The target is the transcription elongation factor GreAB from Oceanospirillales, possibly just one domain of it.

Target sequence: MNKKQLTDQIVSQLQADLEVNIEAANEAREAAVHDESVPETQYDTLGLEASYLAQGQSKRVEELEMNLADYRNMIMREFDQSTALGLSALVTLENEQGEEKHLFIGPAGGGIHIDFESYTVIVITPEAPIGAALIGRHCGDSVALPQGEFEITAVS

Starting nanobody, numbered sequentially along the chain: QVQLVESGGGLVQAGGTLKLSCAASGSTSGIVLMAWYRQAPGKQRELVASILSLGYTNYADSVKGRFTISKDNAENTLYLRMNSLKPEDTAVYYCKAYSRRDGLFYGYWGQGTQVTVSS

The two are predicted to dock like this:
């Protein structure tokens, strides 16, 4: 199992989002300071909206930088049947119908979907309801999710 | 303000290697993202590779595995090592930097350096 490849893909998506947001913030700033041929009755309205957008995008950039730093600083742990689940765990859940869910407990990026090997992995954080339900559990435990009862059938 | 100066372009035969440099000067402490773009005749400028101040890198699919982006923080110089060059890589290559100042982002371009790959 190569969790490094999984986290590289998560980081790649976060990095792409960060770069998009940096460019968007620059474009919003340029729109706010652009030379205006605007009638006097519309002073600052368009510039104010662009400035507000730029500030919001700058905050999103800061969040993504923190998320990337969290992945850079995360310790990649190994999990087995005796290890309580926590950050960096790759978890397989299975219900009675044999439906599988594959989850990675990451410090950030909740909701990211990664096509990994023959299945899709969903990133969850410890703060999300599913993450909170999994932290501290072990392989073989059952967890109740909105979609029904699942068993933890594999960990790594 | 940030000034960017590219160098290292030239004529090379297919399969060859080039290393581009982009020297950054001015208020460089705020740089958060640097990138290489390229523009072939009649085409729009496209991203080739990027590097974050955190060290993470990203590549266009067309160059992945052949090109390597890197940065020397002590010299404030961005590099692009281009291996296994193809005629399709012929373009003007531009350095770009994004700087953060007072919570805002500013983009800066270099003047570009020509890369020509002959068959």
């Amino acid at each position: 199992m190569n969790k490094k490849q999984l986290t590289d893909q998560i980081v790649s998506q976060l990095q792409a989002d960060l770069e998009v947001n940096i460019e968007a913030a620059n474009e919003a700033r340029e729109a706010a300071v652009h030379d205006e041929s605007v009638p006097e009755t519309q002073y600052d309205t368009l510039g104010l909206e662009a400035s507000y957008l730029a500030q919001g995008q700058s905050k999103r950039v800061e969040e993504l930088e923190m998320n990337l730093a969290d992945y850079r600083n995360m310790i990649m742990r190994e999990f087995d049947q005796s290890t309580a689940l926590g950050l960096s765990a790759l978890v397989t859940l299975e219900n009675e119908q044999g439906e599988e869910k594959h989850l990675f407990i990451g410090p950030a990026g909740g909701g990211i979907h990664i096509d990994f090997e023959s299945y899709t992995v969903i990133v969850i954080t410890p703060e999300a309801p599913i993450g909170a339900a999994l932290i501290g559990r072990h392989c073989g435990d059952s967890v109740a999710l909105p979609q029904g009862e699942f068993e933890i059938t594999a960990v790594s | 303000q940030v000034q960017l100066v590219e160098s290292g372009g030239g004529l090379v035969q297919a399969g060859g290697t080039l290393k581009l440099s982009c020297a950054a000067s001015g208020s460089t402490s705020g740089i958060v993202l640097m990138a290489w773009y390229r523009q072939a005749p009649g085409k729009q400028r496209e991203l080739v590779a990027s590097i974050l101040s955190l060290g993470y890198t990203n590549y266009a699919d067309s160059v992945k595995g052949r090109f390597t982006i890197s940065k020397d923080n002590a010299e404030n110089t961005l590099y692009l090592r281009m291996n296994s060059l193809k005629p399709e890589d012929t373009a003007v290559y531009y350095c770009k930097a994004y700087s953060r100042r007072d919570g805002l982002f500013y983009g800066y371009w270099g003047q570009g350096t020509q890369v020509t790959v002959s068959s």

All the structures described here, and the effect of every sequence change, are computed rather than measured.

The first candidate carries N58R, which is predicted to help this nanobody bind. N58, in CDR2, only grazes the target's S12, Q15 and E19. The longer arginine lies against S12, Q15 and A16 and forms a salt bridge with E19, so both reach and charge probably contribute. This candidate becomes the parent, the design on which further substitutions are made.

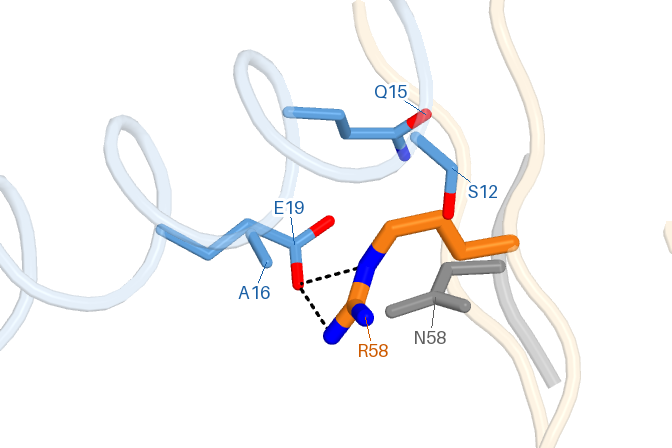
N58R beside target S12, Q15, A16 and E19, with the old side chain gray, the new one orange and the target's residues blue. The close-ups each come from a single predicted structure, whose polar contacts are dashed; the text follows the consensus of the predictions, so the two can differ.

With R100I in CDR3, the candidate is expected to bind far more weakly than the parent. R100 makes a salt bridge with target E65, whereas isoleucine merely brushes target S58. A short, uncharged side chain cannot answer that carboxylate, which likely explains the drop. R100 stays.

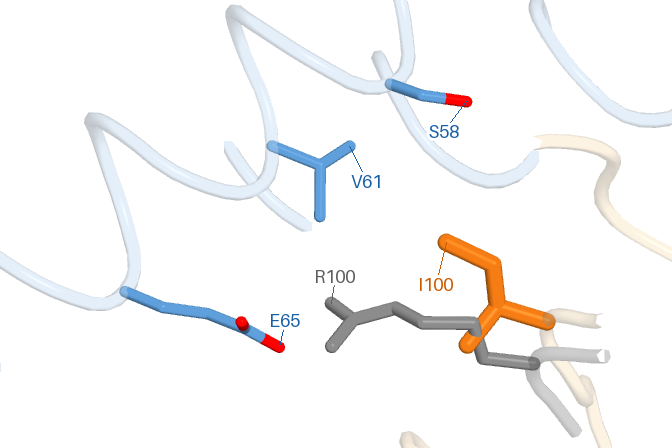
R100I with target S58, V61 and E65.

The prediction places Y56F with R58M, both in CDR2, above the parent. Phenylalanine gives up the tyrosine's hydrogen bonds to the backbone of target L68 and R72, but still rests on V11, L68 and R72, and its own backbone bonds to Q15. Methionine trades the E19 salt bridge for packing along Q15, A16 and E19. Elsewhere, binder Y37 gains a hydrogen bond to target E23, and binder L54 meets target E65. Nonpolar packing seems to serve well here, though the credit cannot be divided. Both substitutions are carried forward.

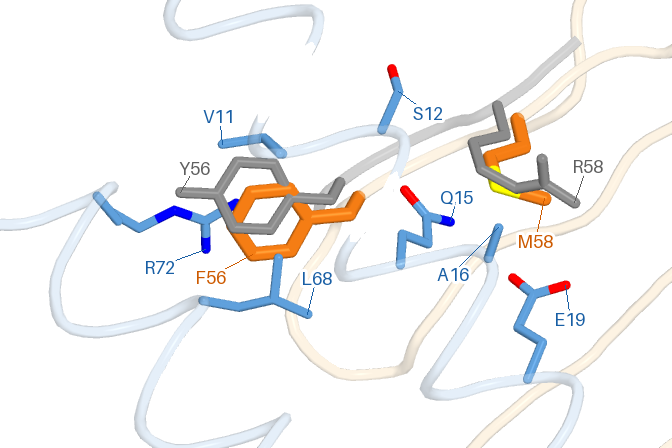
Y56F and R58M among target V11, S12, Q15, A16, E19, L68 and R72.

T57D in CDR2, together with Y98G in CDR3, likely disfavors complex formation strongly. In the parent, T57 hardly reaches target Q15, while Y98 covers target I22, E23 and N26. The candidate cannot be placed reliably on the target, so its contacts are unknown. Removing a whole ring is the obvious suspect, but the added negative charge may matter too. Neither is kept.

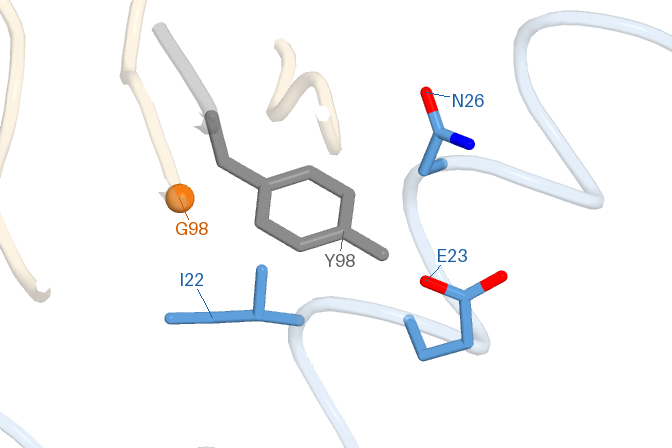
Y98G with target I22, E23 and N26.

Swapping in F56E is predicted to leave the nanobody a much weaker binder. Glutamate keeps the backbone bond to target Q15 and makes a salt bridge with R72, but loses the ring's packing on V11, L68 and R72. At target E23, binder K96 and Y98 replace Y37 as polar partners. The new charge pairs apparently cannot pay for uncovering a hydrophobic patch, and F56 remains.

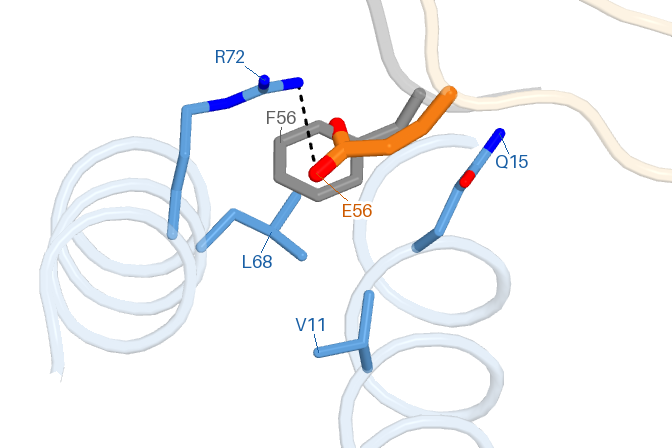
F56E against target V11, Q15, L68 and R72.

For this binder, R100W with G103I in CDR3 is expected to hinder binding severely. Tryptophan spreads over target S58, V61 and E62 and hydrogen-bonds to E65, but the salt bridge is gone. Isoleucine retains the glycine's backbone bond to target S58 and adds contact with Q55, while several contacts elsewhere come and go. As with R100I, losing the positive charge is a plausible cause, although G103I is not tested alone. The parent stands.

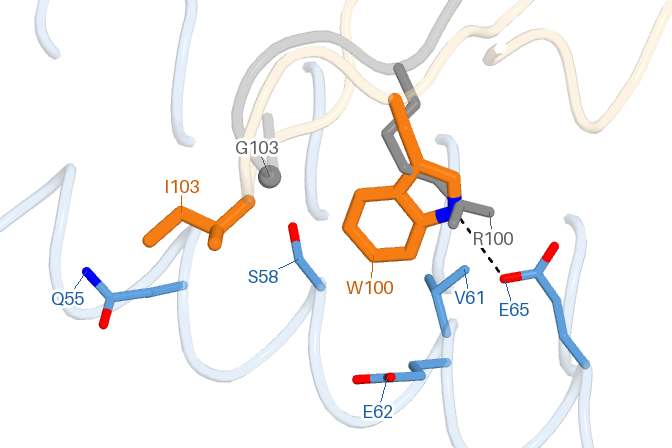
R100W and G103I beside target Q55, S58, V61, E62 and E65.

Combining M58N and F105W gives a candidate predicted to bind far less tightly than the parent. Asparagine hydrogen-bonds to target S12 and still touches Q15, but gives up methionine's packing on A16 and E19. In CDR3, tryptophan keeps the phenylalanine's contacts with target I22, A25 and V61 while exchanging S58 for N26. The bonus contacts of binder Y37 and L54 also disappear. Reduced packing at 58 or an oversized ring at 105 could be responsible, and both are dropped.

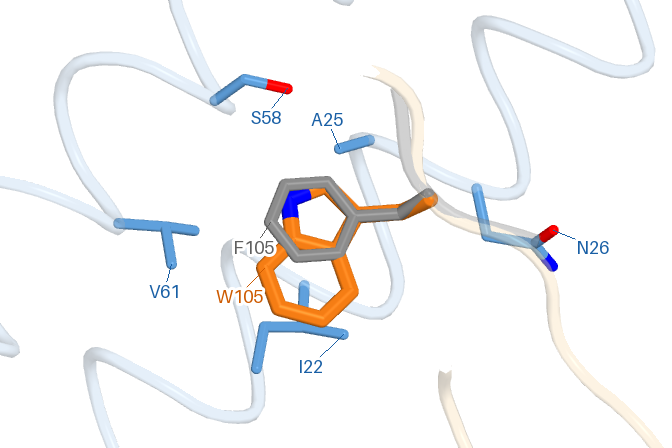
F105W among target I22, A25, N26, S58 and V61.

The CDR1 pair V32I and L33S is computed to fall far below the parent. Isoleucine at 32 improves on valine's marginal contact with target I22. Serine at 33, however, loses leucine's packing on target E19 and I22, leaving only a glancing touch of I22. Position 33 probably needs a substantial nonpolar side chain, and a larger neighbor does not seem to compensate. The parent is unchanged.

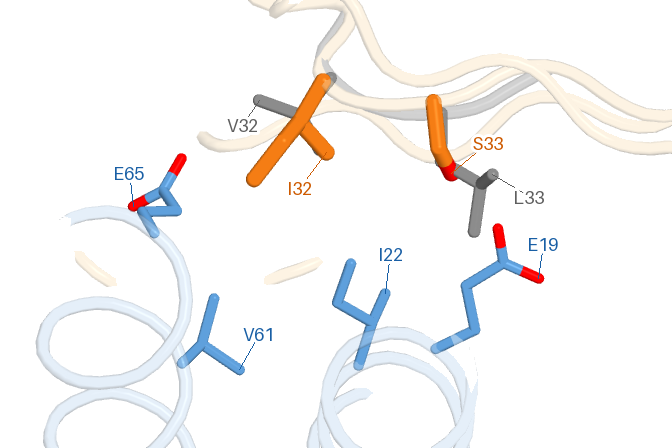
V32I and L33S near target E19, I22, V61 and E65.

L104V, in CDR3, likely leaves complex formation essentially unaffected. Leucine and valine both lean on target R29, and binder F105 loses its contact with target A25 at no evident cost. Either aliphatic side chain appears adequate against the arginine. With nothing gained, L104 is retained.

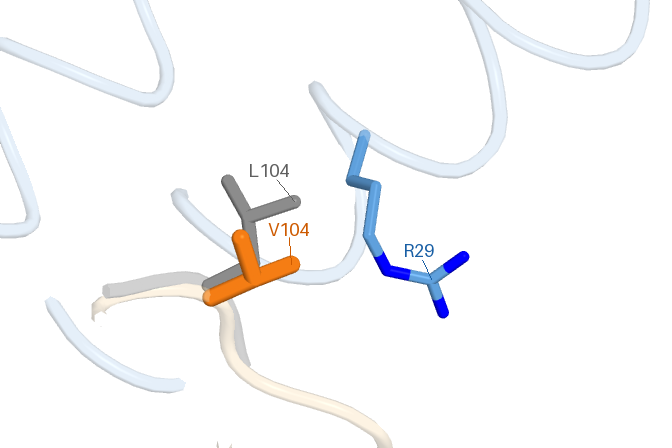
L104V next to target R29.

Introducing G103E and F105L should, by prediction, make the nanobody a weaker binder. Glutamate preserves the backbone bond to target S58 without finding a partner for its charge. Leucine reaches the same target residues as phenylalanine, namely I22, A25, S58 and V61, and binder R100 even gains a salt bridge with target E62. The contacts do not explain the decline, though leucine may fill the site less completely. Neither substitution is adopted.

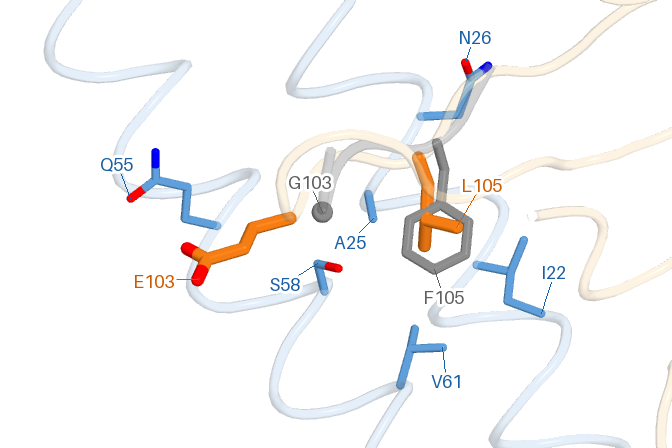
F105L and G103E with target I22, A25, N26, Q55, S58 and V61.

F105W paired with G107H, both in CDR3, is predicted to hinder binding badly. The parent seats F105 among target I22, A25, S58 and V61, and G107 bonds through its backbone to target N26. No dependable binding geometry emerges for the candidate. Enlarging two residues so close to the target helix may cause crowding, but their shares cannot be separated. F105 and G107 stay.

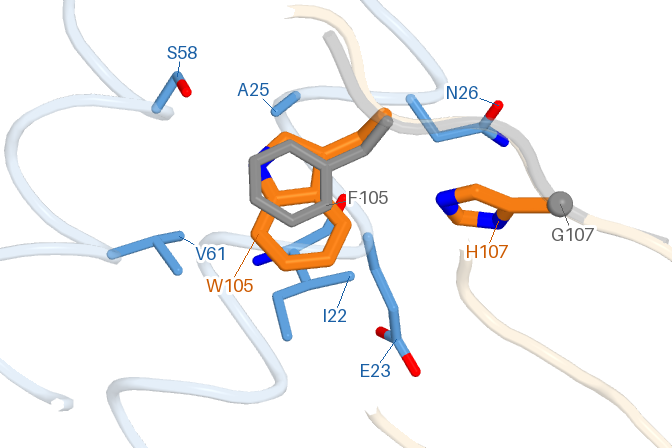
F105W and G107H, laid onto the parent's pose, with target I22, E23, A25, N26, S58 and V61.

The candidate bearing L54A and G103Y is expected to bind more tightly than the parent. In CDR2, alanine surrenders leucine's packing on target E65 and L68 but preserves the backbone bond to R72. In CDR3, tyrosine replaces glycine's backbone bond to target S58 with a hydrogen bond to S51 and packing on the target's A54 and Q55. Binder Y106 also comes to rest on target D44. The tyrosine's wider footprint is an attractive explanation, although L54A may contribute. This is the new parent.

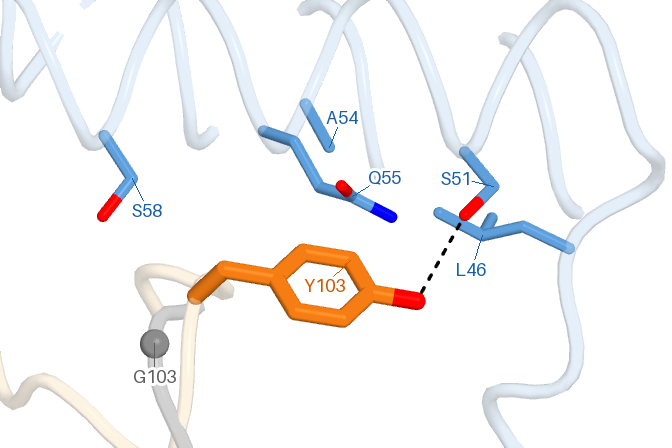
G103Y beside target L46, S51, A54, Q55 and S58.

Restoring two starting residues with F56Y and M58N puts predicted binding far below the parent's. Tyrosine adds a hydrogen bond to the backbone of target L68 and packs on Q15, but loses the ring's contact with R72. Asparagine only skims target S12, Q15 and E19, where methionine lay against Q15 and A16. Binder T57 gains a backbone bond to Q15, and Y106 leaves D44. The result fits the earlier preference for a long side chain at 58, without isolating it. Both reversions are discarded.

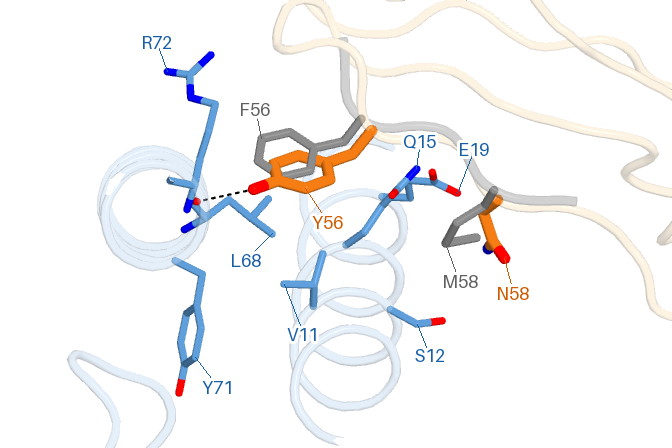
F56Y and M58N among target V11, S12, Q15, E19, L68, Y71 and R72.

A54S with F56Y likely weighs heavily against complex formation. In the parent, binder A54 bonds through its backbone to target R72, and F56 covers V11, L68 and R72. Each substitution adds only a hydroxyl, yet the candidate has no trustworthy modelled position on the target, so contacts cannot tell us why. The parent is kept.

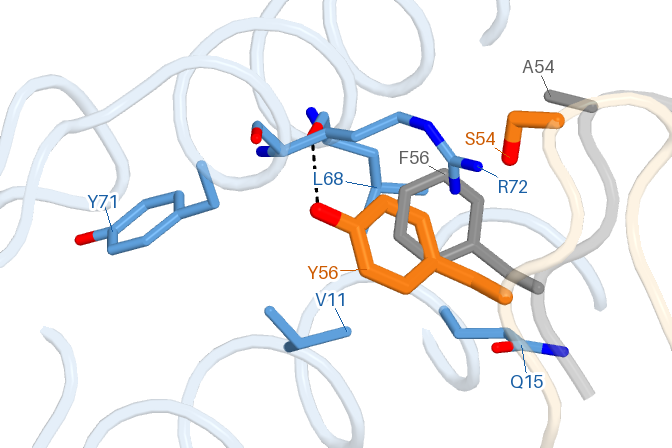
F56Y and A54S near target V11, Q15, L68, Y71 and R72.

Swapping in G55K and Y106I is predicted to produce a much weaker binder. In CDR2, G55 scarcely meets target R72, whereas lysine presses against it and brings two positive charges together. In CDR3, isoleucine keeps tyrosine's contact with target R29 but loses both the packing and the hydrogen bond to D44. Repulsion and the lost loop contact could each be costly, and neither substitution goes forward.

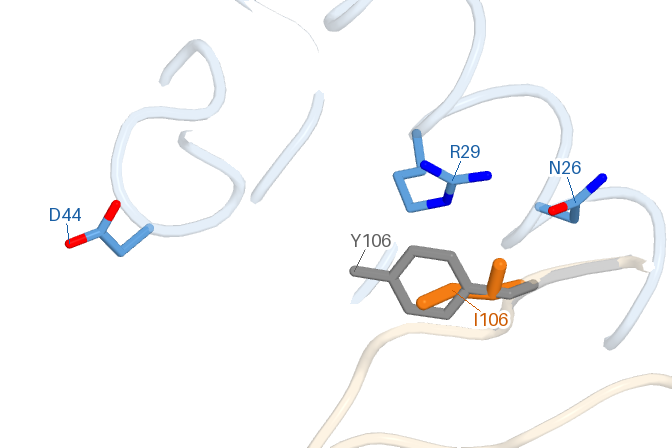
Y106I with target N26, R29 and D44.

For this binder, F56Y with Y106F is expected to impair binding greatly. Y56 retains the phenylalanine's contacts and adds hydrogen bonds to target R72 and the backbone of L68. F106 stays on target R29 but exchanges D44 for packing on E40. The extra bonds at 56 evidently do not guarantee a gain, perhaps because the hydroxyl must shed water to make them, and losing D44 may also hurt. The parent holds.

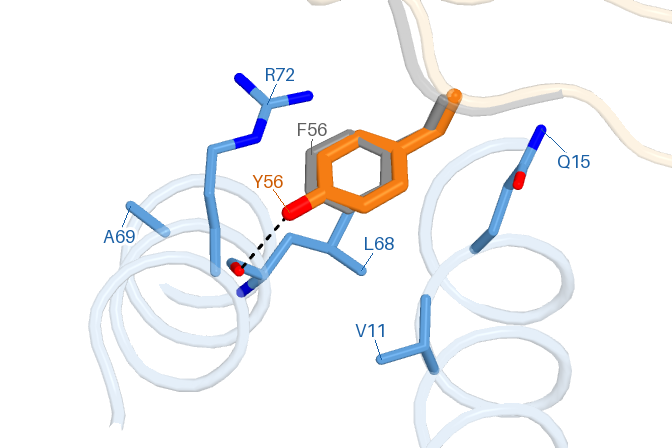
F56Y against target V11, Q15, L68, A69 and R72.

With L33F and Y106F, the candidate is predicted to bind more weakly than the parent. F33 occupies leucine's place on target E19 and I22, while binder V32 and L52 gain contacts with I22 and E19, respectively. F106 keeps R29 but again lets go of D44. That loss is shared by every substitution at 106, which suggests the hydroxyl matters, though it is never removed alone. Neither change is retained.

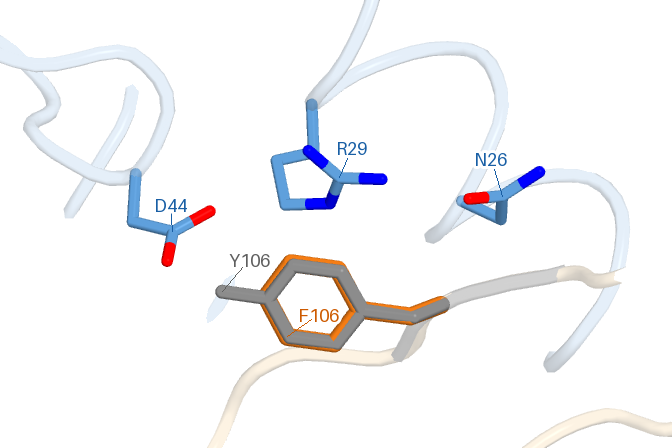
Y106F beside target N26, R29 and D44.

The best design overall is the parent carrying L54A, Y56F, N58M and G103Y relative to the start. Its interface is confidently modelled, and it is predicted to bind far better than the starting nanobody.

Final sequence: QVQLVESGGGLVQAGGTLKLSCAASGSTSGIVLMAWYRQAPGKQRELVASILSAGFTMYADSVKGRFTISKDNAENTLYLRMNSLKPEDTAVYYCKAYSRRDYLFYGYWGQGTQVTVSS

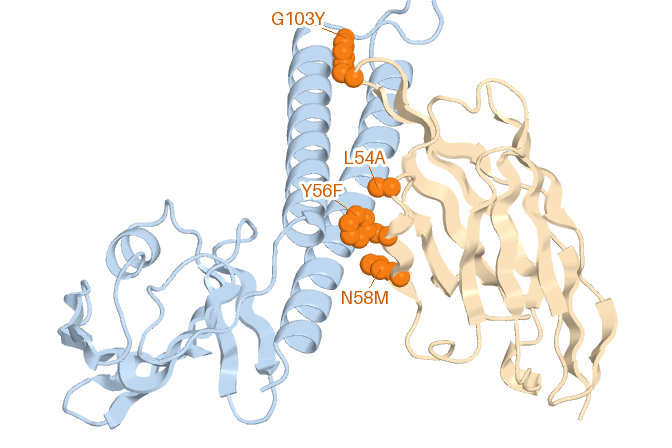
The whole final complex, with the target pale blue, the nanobody pale orange and the side chains that differ from the start as orange spheres.

Against this mostly helical site, the predictions favor nonpolar packing supported by a few well-placed polar contacts. In CDR2, they favor phenylalanine at 56 over target V11, L68 and R72, and a long side chain such as methionine at 58 along Q15 and A16. Alanine suffices at 54, where the backbone holds R72. Binder S50, bonded to target E19, and L52, on Q15 and L18, are present throughout but untested.

Around target I22, the favored binder residues are L33, Y98 and F105, with G107 bonded to N26 nearby. CDR3 also does best with arginine at 100 facing target E65, tyrosine at 103 reaching S51 and Q55, and tyrosine at 106 spanning R29 and D44. Position 104 accepts leucine or valine.

The clearest things to avoid are isoleucine in place of R100 and glutamate in place of F56, each far worse on its own. Paired substitutions also argue, less directly, against shrinking 33 or 98, enlarging 105 or 107, putting a positive charge at 55, returning to Y56 or N58, and removing the hydroxyl at 106.